The target was phosphopantetheine adenylyltransferase from Bacillota.

Target sequence: MPTAIFCGAFDPVTNGHMDLIERASKLFDQLYVFVAPNSEKHQVFTAERRLAWLEQACIPYKNVSCRIQKGLTVDAAKSVHAKYLIRGMRNSQDFEYELNMAAMNRSIDDSIETICLFTKPEHMFCSSSNVRELLRYHLDISAFVPDCVRMDLKGGYHENIE

Starting nanobody, numbered sequentially along the chain: EVQLVESGGGLVQPGGSLRLSCAASGFTFRYMSMSWVRQAPGKGLEWIGRINTAGRTDYNPSLKSLVTISRDNSKNTLYLQMNSLRAEDTATYYCARVNREAIGPPTRASDYDYWGQGTTVTVSS

Predicted structure:
């Protein structure tokens, strides 16, 4: 019955994201993963490419669907009738950020509840920005990303932009 | 230029099977969801099903037991397998690229940005 969303840039999706998706998929009847739309300034990979990686990585999770986000996070939740927003939490800085964001989202729609899942220790440094840095220096990313990302990016960072 | 070219249509006897193909070019096929849609003579468009970039499918409930959609991203090709064909399956079959990942089934023409020219299937003795 309950439906949740998990929003993010996923630029690229990492094994840390996939751990959270797997854990959230076991807590809810349906989980929608929303990929941030294309932005002129912040994402290296297109939303379509980032979505395709998530769809591949989510094959094992039959109750998980992936979409490109339109509008605010609360609009995404409304579009799929979700009452729950899933967030990952690594440290106290994440706590302060997520507390403020949850308050803002509730002020827009007070029926929306944020649930934070603690990041496992082995994923504490598993971030998209770290993966992008490894790609920039032509270093191996295999330990940090799903195989679909690794396979799609075999040609290196510069050959795989867009 | 985006192109979608269907093939594999023709005459088939009732109870037979047929596999349609759609060759895609002019875009990165592996990043796009695709659908099959058909139009029987004198009828409107009928959505058959959709396949996402990872091969996960959803189907029109009335056709679900008769059809299988698959894709081969290495060959930029979309497939429609149809079994136990009946006269009412006579139609033109279209390959279409989903405009964006819609939340619900993409049953409206506006949910697609590119269409093939179609391939005709006739089920007759």
């Amino acid at each position: 019955m309950p439906t949740a969303i998990f929003c993010g840039a996923f630029d690229p999706v990492t094994n840390g994201h996939m751990d959270l998706i797997e854990r959230a998929s076991k807590l809810f009847d349906q989980l929608y993963v929303f990929v941030a739309p294309n932005s002129e300034k912040h994402q290296v990979f297109t939303a379509e490419r980032r979505l395709a990686w998530l769809e591949q990585a989510c094959i094992p999770y039959k109750n998980v669907s992936c979409r490109i986000q339109k509008g605010l996070t609360v609009d995404a939740a409304k579009s799929v009738h979700a009452k729950y927003l899933i967030r990952g939490m690594r440290n106290s800085q994440d706590f302060e950020y997520e507390l403020n964001m949850a308050a803002m989202n509730r002020s827009i729609d007070d029926s929306i509840e944020t649930i934070c899942l603690f990041t496992k220790p082995e994923h504490m440094f598993c971030s998209s920005s770290n993966v992008r840095e490894l790609l920039r220096y032509h270093l191996d990313i295999s330990a940090f990303v799903p195989d679909c990302v690794r396979m799609d990016l075999k040609g290196g960072y510069h050959e795989n932009i867009e | 230029e985006v192109q979608l070219v269907e093939s594999g249509g023709g005459l088939v006897q009732p109870g037979g099977s047929l596999r349609l193909s759609c060759a895609a070019s002019g875009f990165t096929f592996r990043y796009m969801s695709m659908s099959w849609v058909r139009q029987a003579p004198g009828k409107g468009l009928e959505w058959i099903g959709r396949i996402n970039t990872a091969g996960r499918t959803d189907y029109n409930p009335s056709l679900k037991s008769l059809v299988t959609i698959s894709r081969d991203n290495s060959k930029n090709t979309l497939y429609l397998q149809m079994n136990s064909l009946r006269a009412e399956d006579t139609a033109t079959y279209y390959c279409a690229r989903v405009n964006r990942e819609a939340i619900g089934p993409p049953t409206r023409a506006s949910d697609y940005d590119y269409w093939g020219q179609g391939t005709t299937v006739t089920v007759s003795s």

Every structure and effect described here was predicted, and none was measured.

The first trial made R30→V/A102→W, in the binder's CDR1 and CDR3 loops, and the mutant was classed as strongly affinity-reducing in the prediction. R30 had formed a salt bridge with target D152, while A102 had only grazed target R67. Valine could not supply that charge pairing, and tryptophan added considerable bulk. The variant had no reliable pose, however, and neither mutation could be blamed individually.

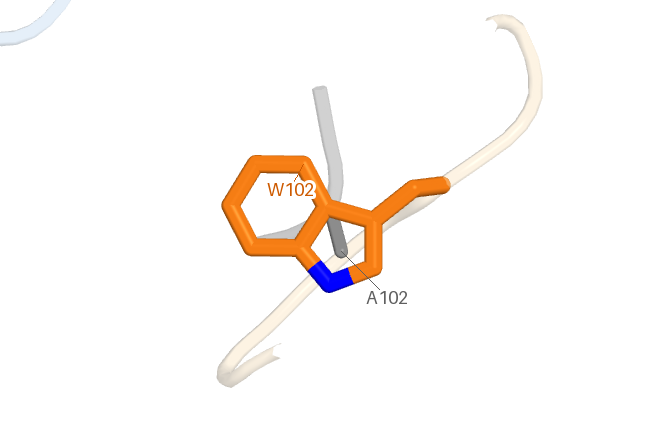
A102→W is overlaid on the parent's pose, with the old side chain gray and the new one orange; target residues, blue in close-ups, are too distant to appear here. Dashes in these pictures mark polar contacts in a single prediction; some don't hold up in repeat predictions, and the text doesn't count them.

T53→N/A54→H, in CDR2, left the binder's predicted hold far looser than that of the parent sequence, the best design so far. T53 had rested against target A52, hydrogen-bonded to E55 and made backbone hydrogen bonds with E55 and Q56. A54 had nestled against target E55, Q56 and I59. The variant could not be placed confidently, perhaps because larger side chains did not fit so near this helix.

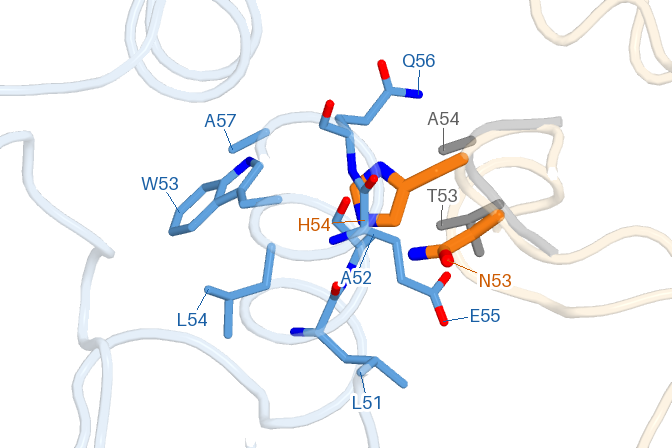
T53→N/A54→H is overlaid on the parent's pose beside target A52, E55 and Q56.

The Y31→R/N52→V variant was dropped, being predicted to bind far worse. Binder Y31 had lain against target R49 and hydrogen-bonded to R49 and D152, while binder N52 had touched target E55. No dependable pose emerged. A positive charge near R49 and a nonpolar group beside E55 were both plausible liabilities.

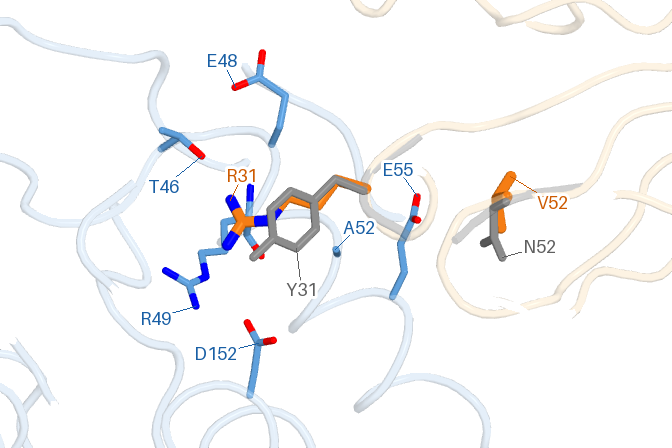
Y31→R/N52→V is overlaid on the parent's pose near target E48, R49, E55 and D152.

For R100→V, in CDR3, the computed classification was affinity-enhancing, and the mutation entered the parent sequence. The arginine had only brushed target K70, whereas valine packed against target E48. A compact side chain may have settled more easily here than a long, positive one near a lysine. The gain came even though binder I103 lost its packing against target R67.

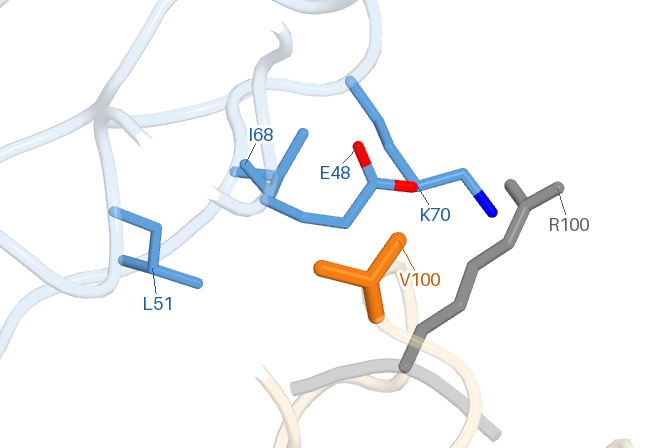
R100→V is shown with target E48, L51, I68 and K70.

M32→Y/S33→R, in CDR1, left the modelled grip far tighter than the parent's, and both mutations were carried forward. Methionine had scarcely reached target E48, but tyrosine packed against it, as binder Y31 now did too. Serine had lacked a steady partner, while arginine lightly touched target L51 and E55. Aromatic packing around E48 was a reasonable explanation, although the two mutations' contributions were not separated.

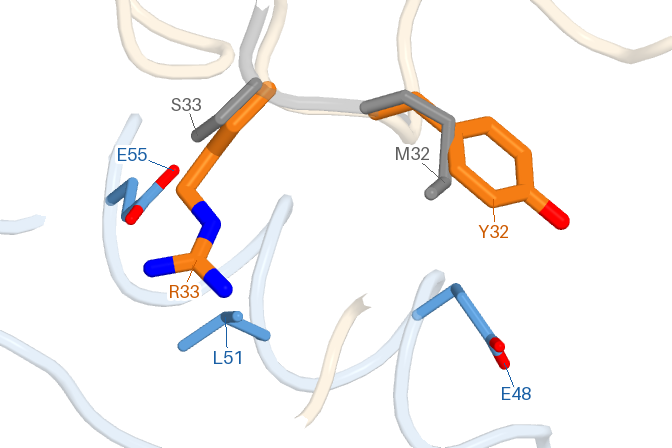
M32→Y/S33→R is shown with target E48, L51 and E55.

The Y32→K/T53→F variant was discarded, with far weaker binding expected. It removed both the ring that had leaned on target E48 and the small hydroxyl-bearing side chain beside target A52 and E55, and it yielded no trustworthy pose. Lysine might in principle have paired with E48, but lost packing or crowding by phenylalanine could have outweighed any attraction.

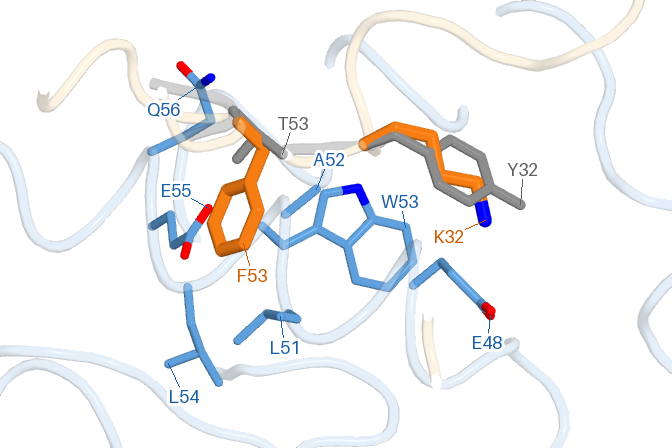
Y32→K/T53→F is overlaid on the parent's pose near target E48, A52, E55 and Q56.

The Y31→W mutant was classed as about affinity-neutral in the prediction, so the parent kept its tyrosine. Y31 had packed against target E48, R49 and D152, with hydrogen bonds to R49 and D152. Tryptophan lay against target R49 and A52 without those bonds. This suggested that a broad aromatic surface could make up for the lost polar contacts.

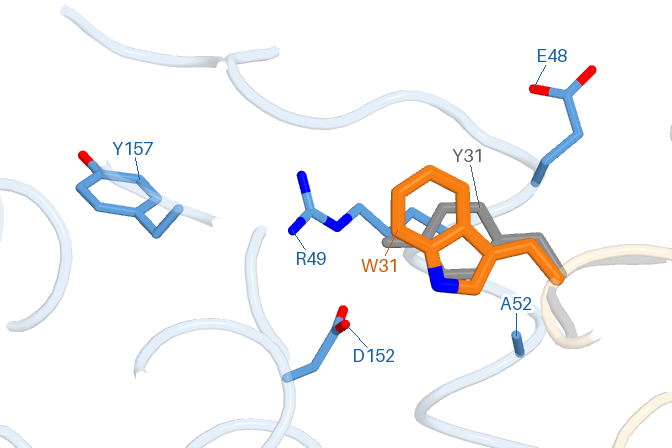
Y31→W is shown with target E48, R49, A52, D152 and Y157.

N52→R/T53→Q left the computed hold far looser than the parent's. Arginine kept the packing against target E55 and added a salt bridge to it. Glutamine touched target A52 and E55, but the hydrogen bonds that T53 had made with E55 and Q56 were gone. Their loss may have cost more than the new charge pair returned: an attractive-looking contact did not guarantee a better design.

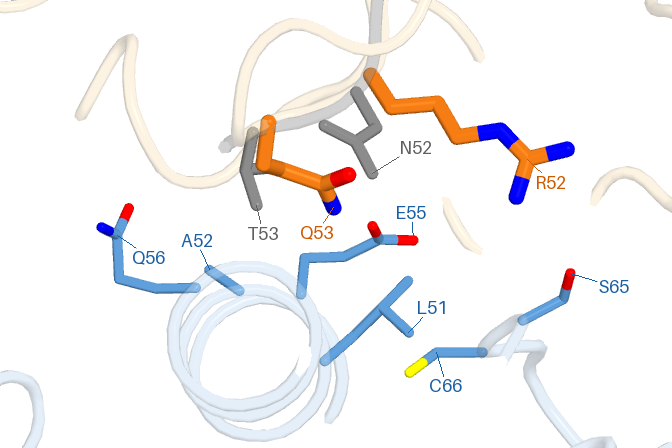
N52→R/T53→Q is shown with target residues including A52, E55 and Q56.

The N52→D variant was set aside, as it was predicted to bind far worse. Aspartate still rested against target E55, as asparagine had, but it brought a negative charge next to that glutamate. Because the two side chains were nearly the same size and nothing else was mutated, repulsion was the likeliest explanation.

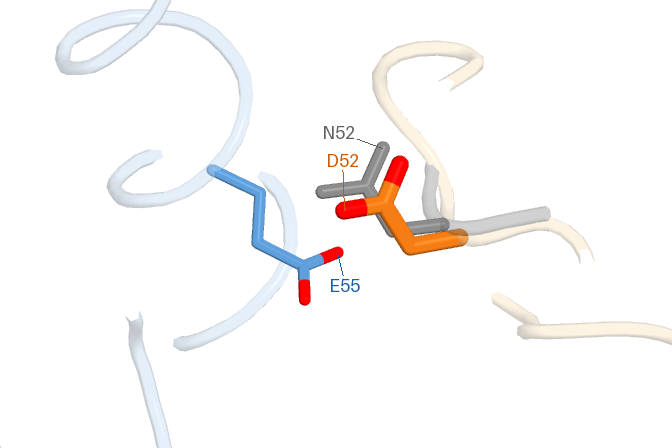
N52→D is shown beside target E55.

For Y31→H, the predicted classification was affinity-reducing. Histidine packed against target R49 and A52 and retained a hydrogen bond to D152, but lost the bond to R49 and the packing against E48 and D152. Since tryptophan had been tolerated without either hydrogen bond, histidine's smaller, more polar ring seemed the more probable cause.

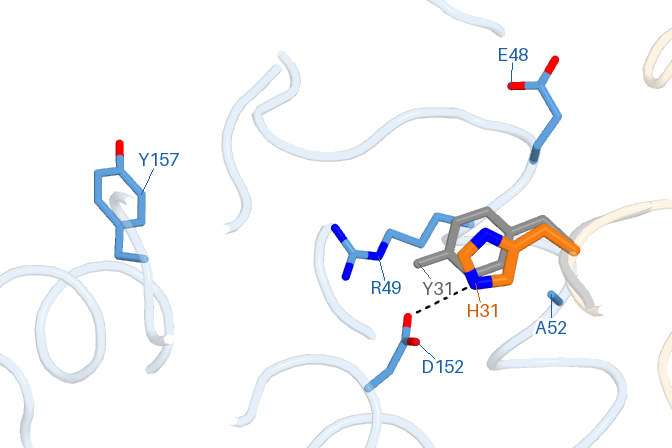
Y31→H is shown with target E48, R49, A52, D152 and Y157.

R30→N/Y31→H made the binder's expected hold much looser than that of the parent sequence. Asparagine gave up the salt bridge to target D152 and merely skimmed target A52, while histidine touched R49 and hydrogen-bonded to D152. The pair fared worse than Y31→H had alone, which suggested that the long, positive side chain of R30 was useful beside D152.

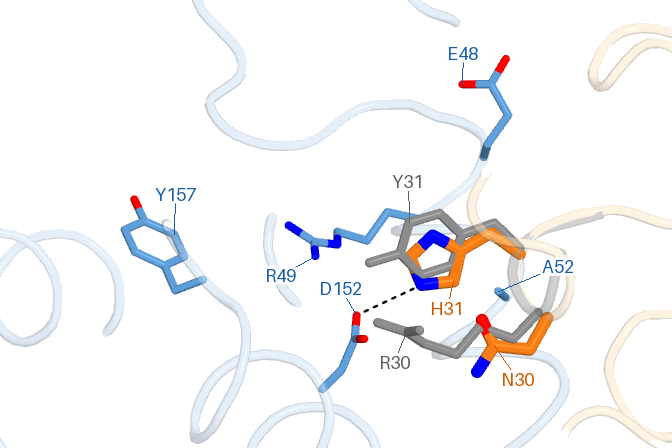
R30→N/Y31→H is shown with target E48, R49, A52, D152 and Y157.

The E101→Y variant, altered in CDR3, was a keeper: it was predicted to bind better and became the parent sequence. Glutamate had packed against target K70 and made a backbone hydrogen bond with it. Tyrosine lost that bond but lay against both K70 and target I68, where its ring probably suited the isoleucine and the lysine's hydrocarbon stem. Elsewhere, binder R56 gained a hydrogen bond to the backbone of target I59. The improvement came despite binder R33 and R50 now sitting near the like-charged target R67, and binder Y31 no longer packing against target D152.

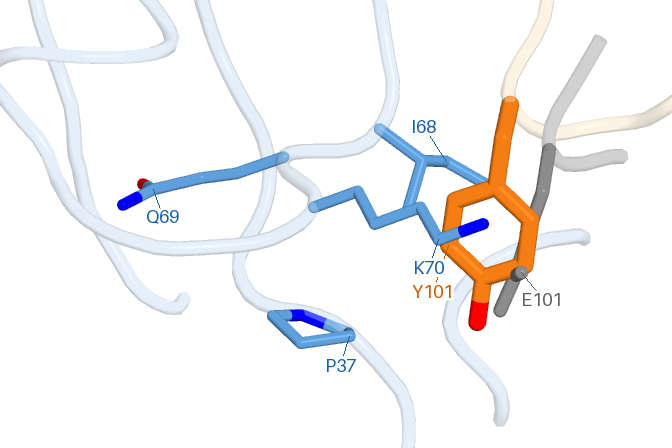
E101→Y is shown with target P37, I68, Q69 and K70.

The Y31→D mutant was computed to be strongly affinity-reducing. In the current parent, Y31 had packed against target E48 and R49 and hydrogen-bonded to R49; with aspartate, the binder could not be positioned reliably. The result fitted a preference for a large aromatic residue here, and a negative charge near target E48 and D152 may have added to the penalty.

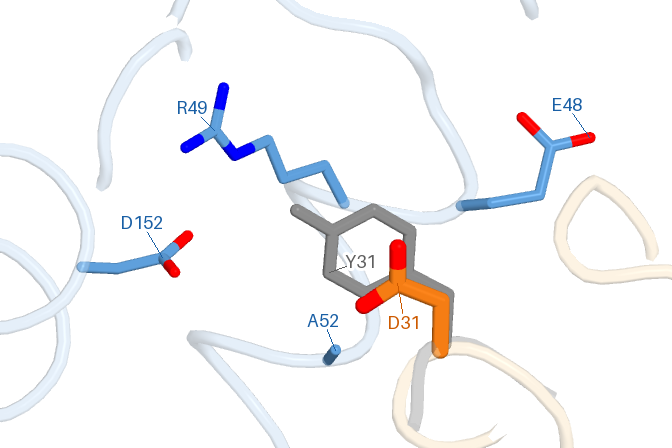
Y31→D is overlaid on the parent's pose near target E48, R49, A52 and D152.

R56→D/A102→W left the predicted grip far looser than the parent's. In CDR2, R56 had donated hydrogen bonds to the backbone of target C58, I59, Y61 and V64, a role that the short, negative aspartate could not fill. A102 had made only glancing contact with target R67. No convincing pose was found, and because A102→W had also appeared in the unfavorable first trial, the loss could not be assigned to R56→D alone.

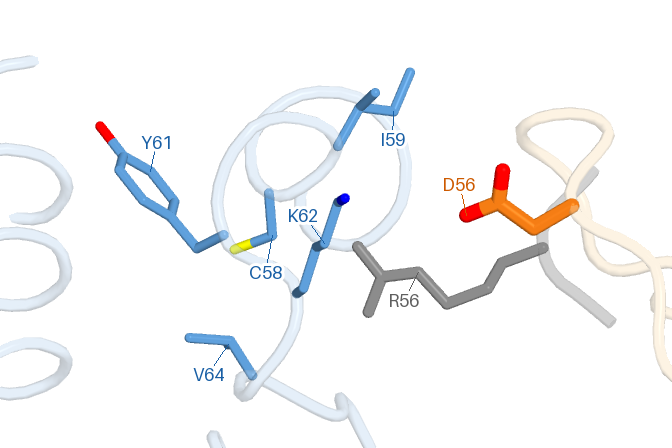
R56→D is shown with target C58, I59, Y61, K62 and V64.

The Y32→A/A54→G variant was dropped, with weaker binding predicted. Alanine at position 32 found no stable partner, and binder Y31 also lost its packing against target E48. Glycine only brushed target E55, Q56 and I59, where A54 had fitted closely. New packing of binder R33 against target E55 and binder R56 against target I59 apparently did not make up for the trimmed side chains.

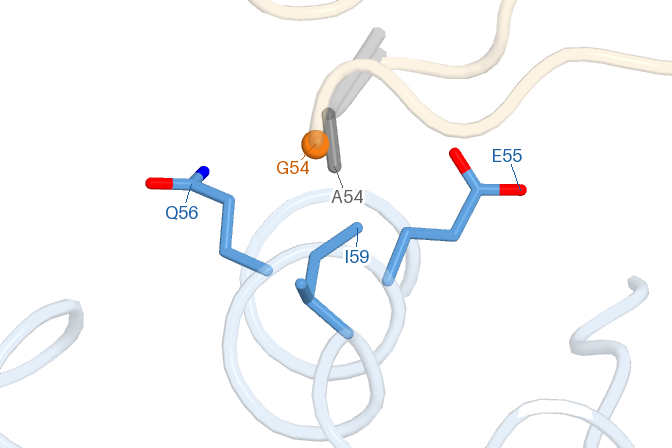
A54→G is shown with target E55, Q56 and I59.

The best design overall carried M32→Y/S33→R/R100→V/E101→Y. It was predicted to bind far better than the starting nanobody, and its interface was modelled with confidence.

Final sequence: EVQLVESGGGLVQPGGSLRLSCAASGFTFRYYRMSWVRQAPGKGLEWIGRINTAGRTDYNPSLKSLVTISRDNSKNTLYLQMNSLRAEDTATYYCARVNVYAIGPPTRASDYDYWGQGTTVTVSS

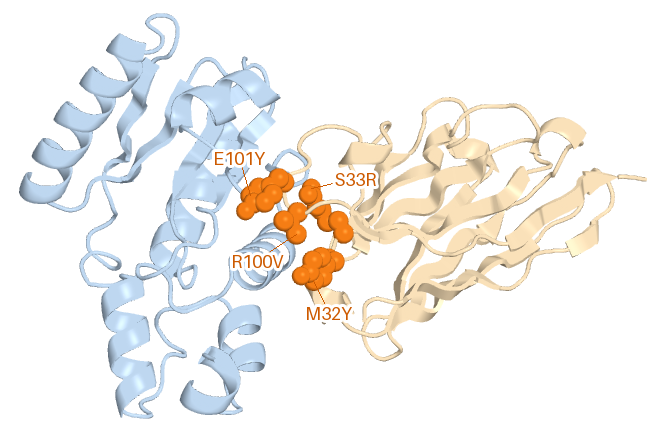
The whole final complex is shown with the target pale blue, the binder pale orange and the side chains that differ from the start as orange spheres.

Taken together, the predictions favored a binder whose CDR1 covered target E48 and R49 with aromatic side chains: tyrosine or tryptophan at position 31, and tyrosine at 32, whose gain was seen only together with arginine at 33. They also favored keeping R30 opposite target D152. In CDR2, the preferred arrangement was compact, neutral N52, T53 and A54 against the target helix around E55, with R56 reaching the target backbone, although the evidence for positions 53, 54 and 56 came only from paired mutations. In CDR3, valine at 100 and tyrosine at 101 did better than the charged residues they replaced, together covering target E48, I68 and K70. Binder I103, which was never varied, lay against target F34, R67 and S79.

The predictions argued against aspartate at binder positions 31 and 52, and against a smaller ring at 31. With the caution due to paired mutations, they also disfavored enlarging 53, 54 or 102, trimming 32 and 54 together, and giving up the arginines at 30 and 56.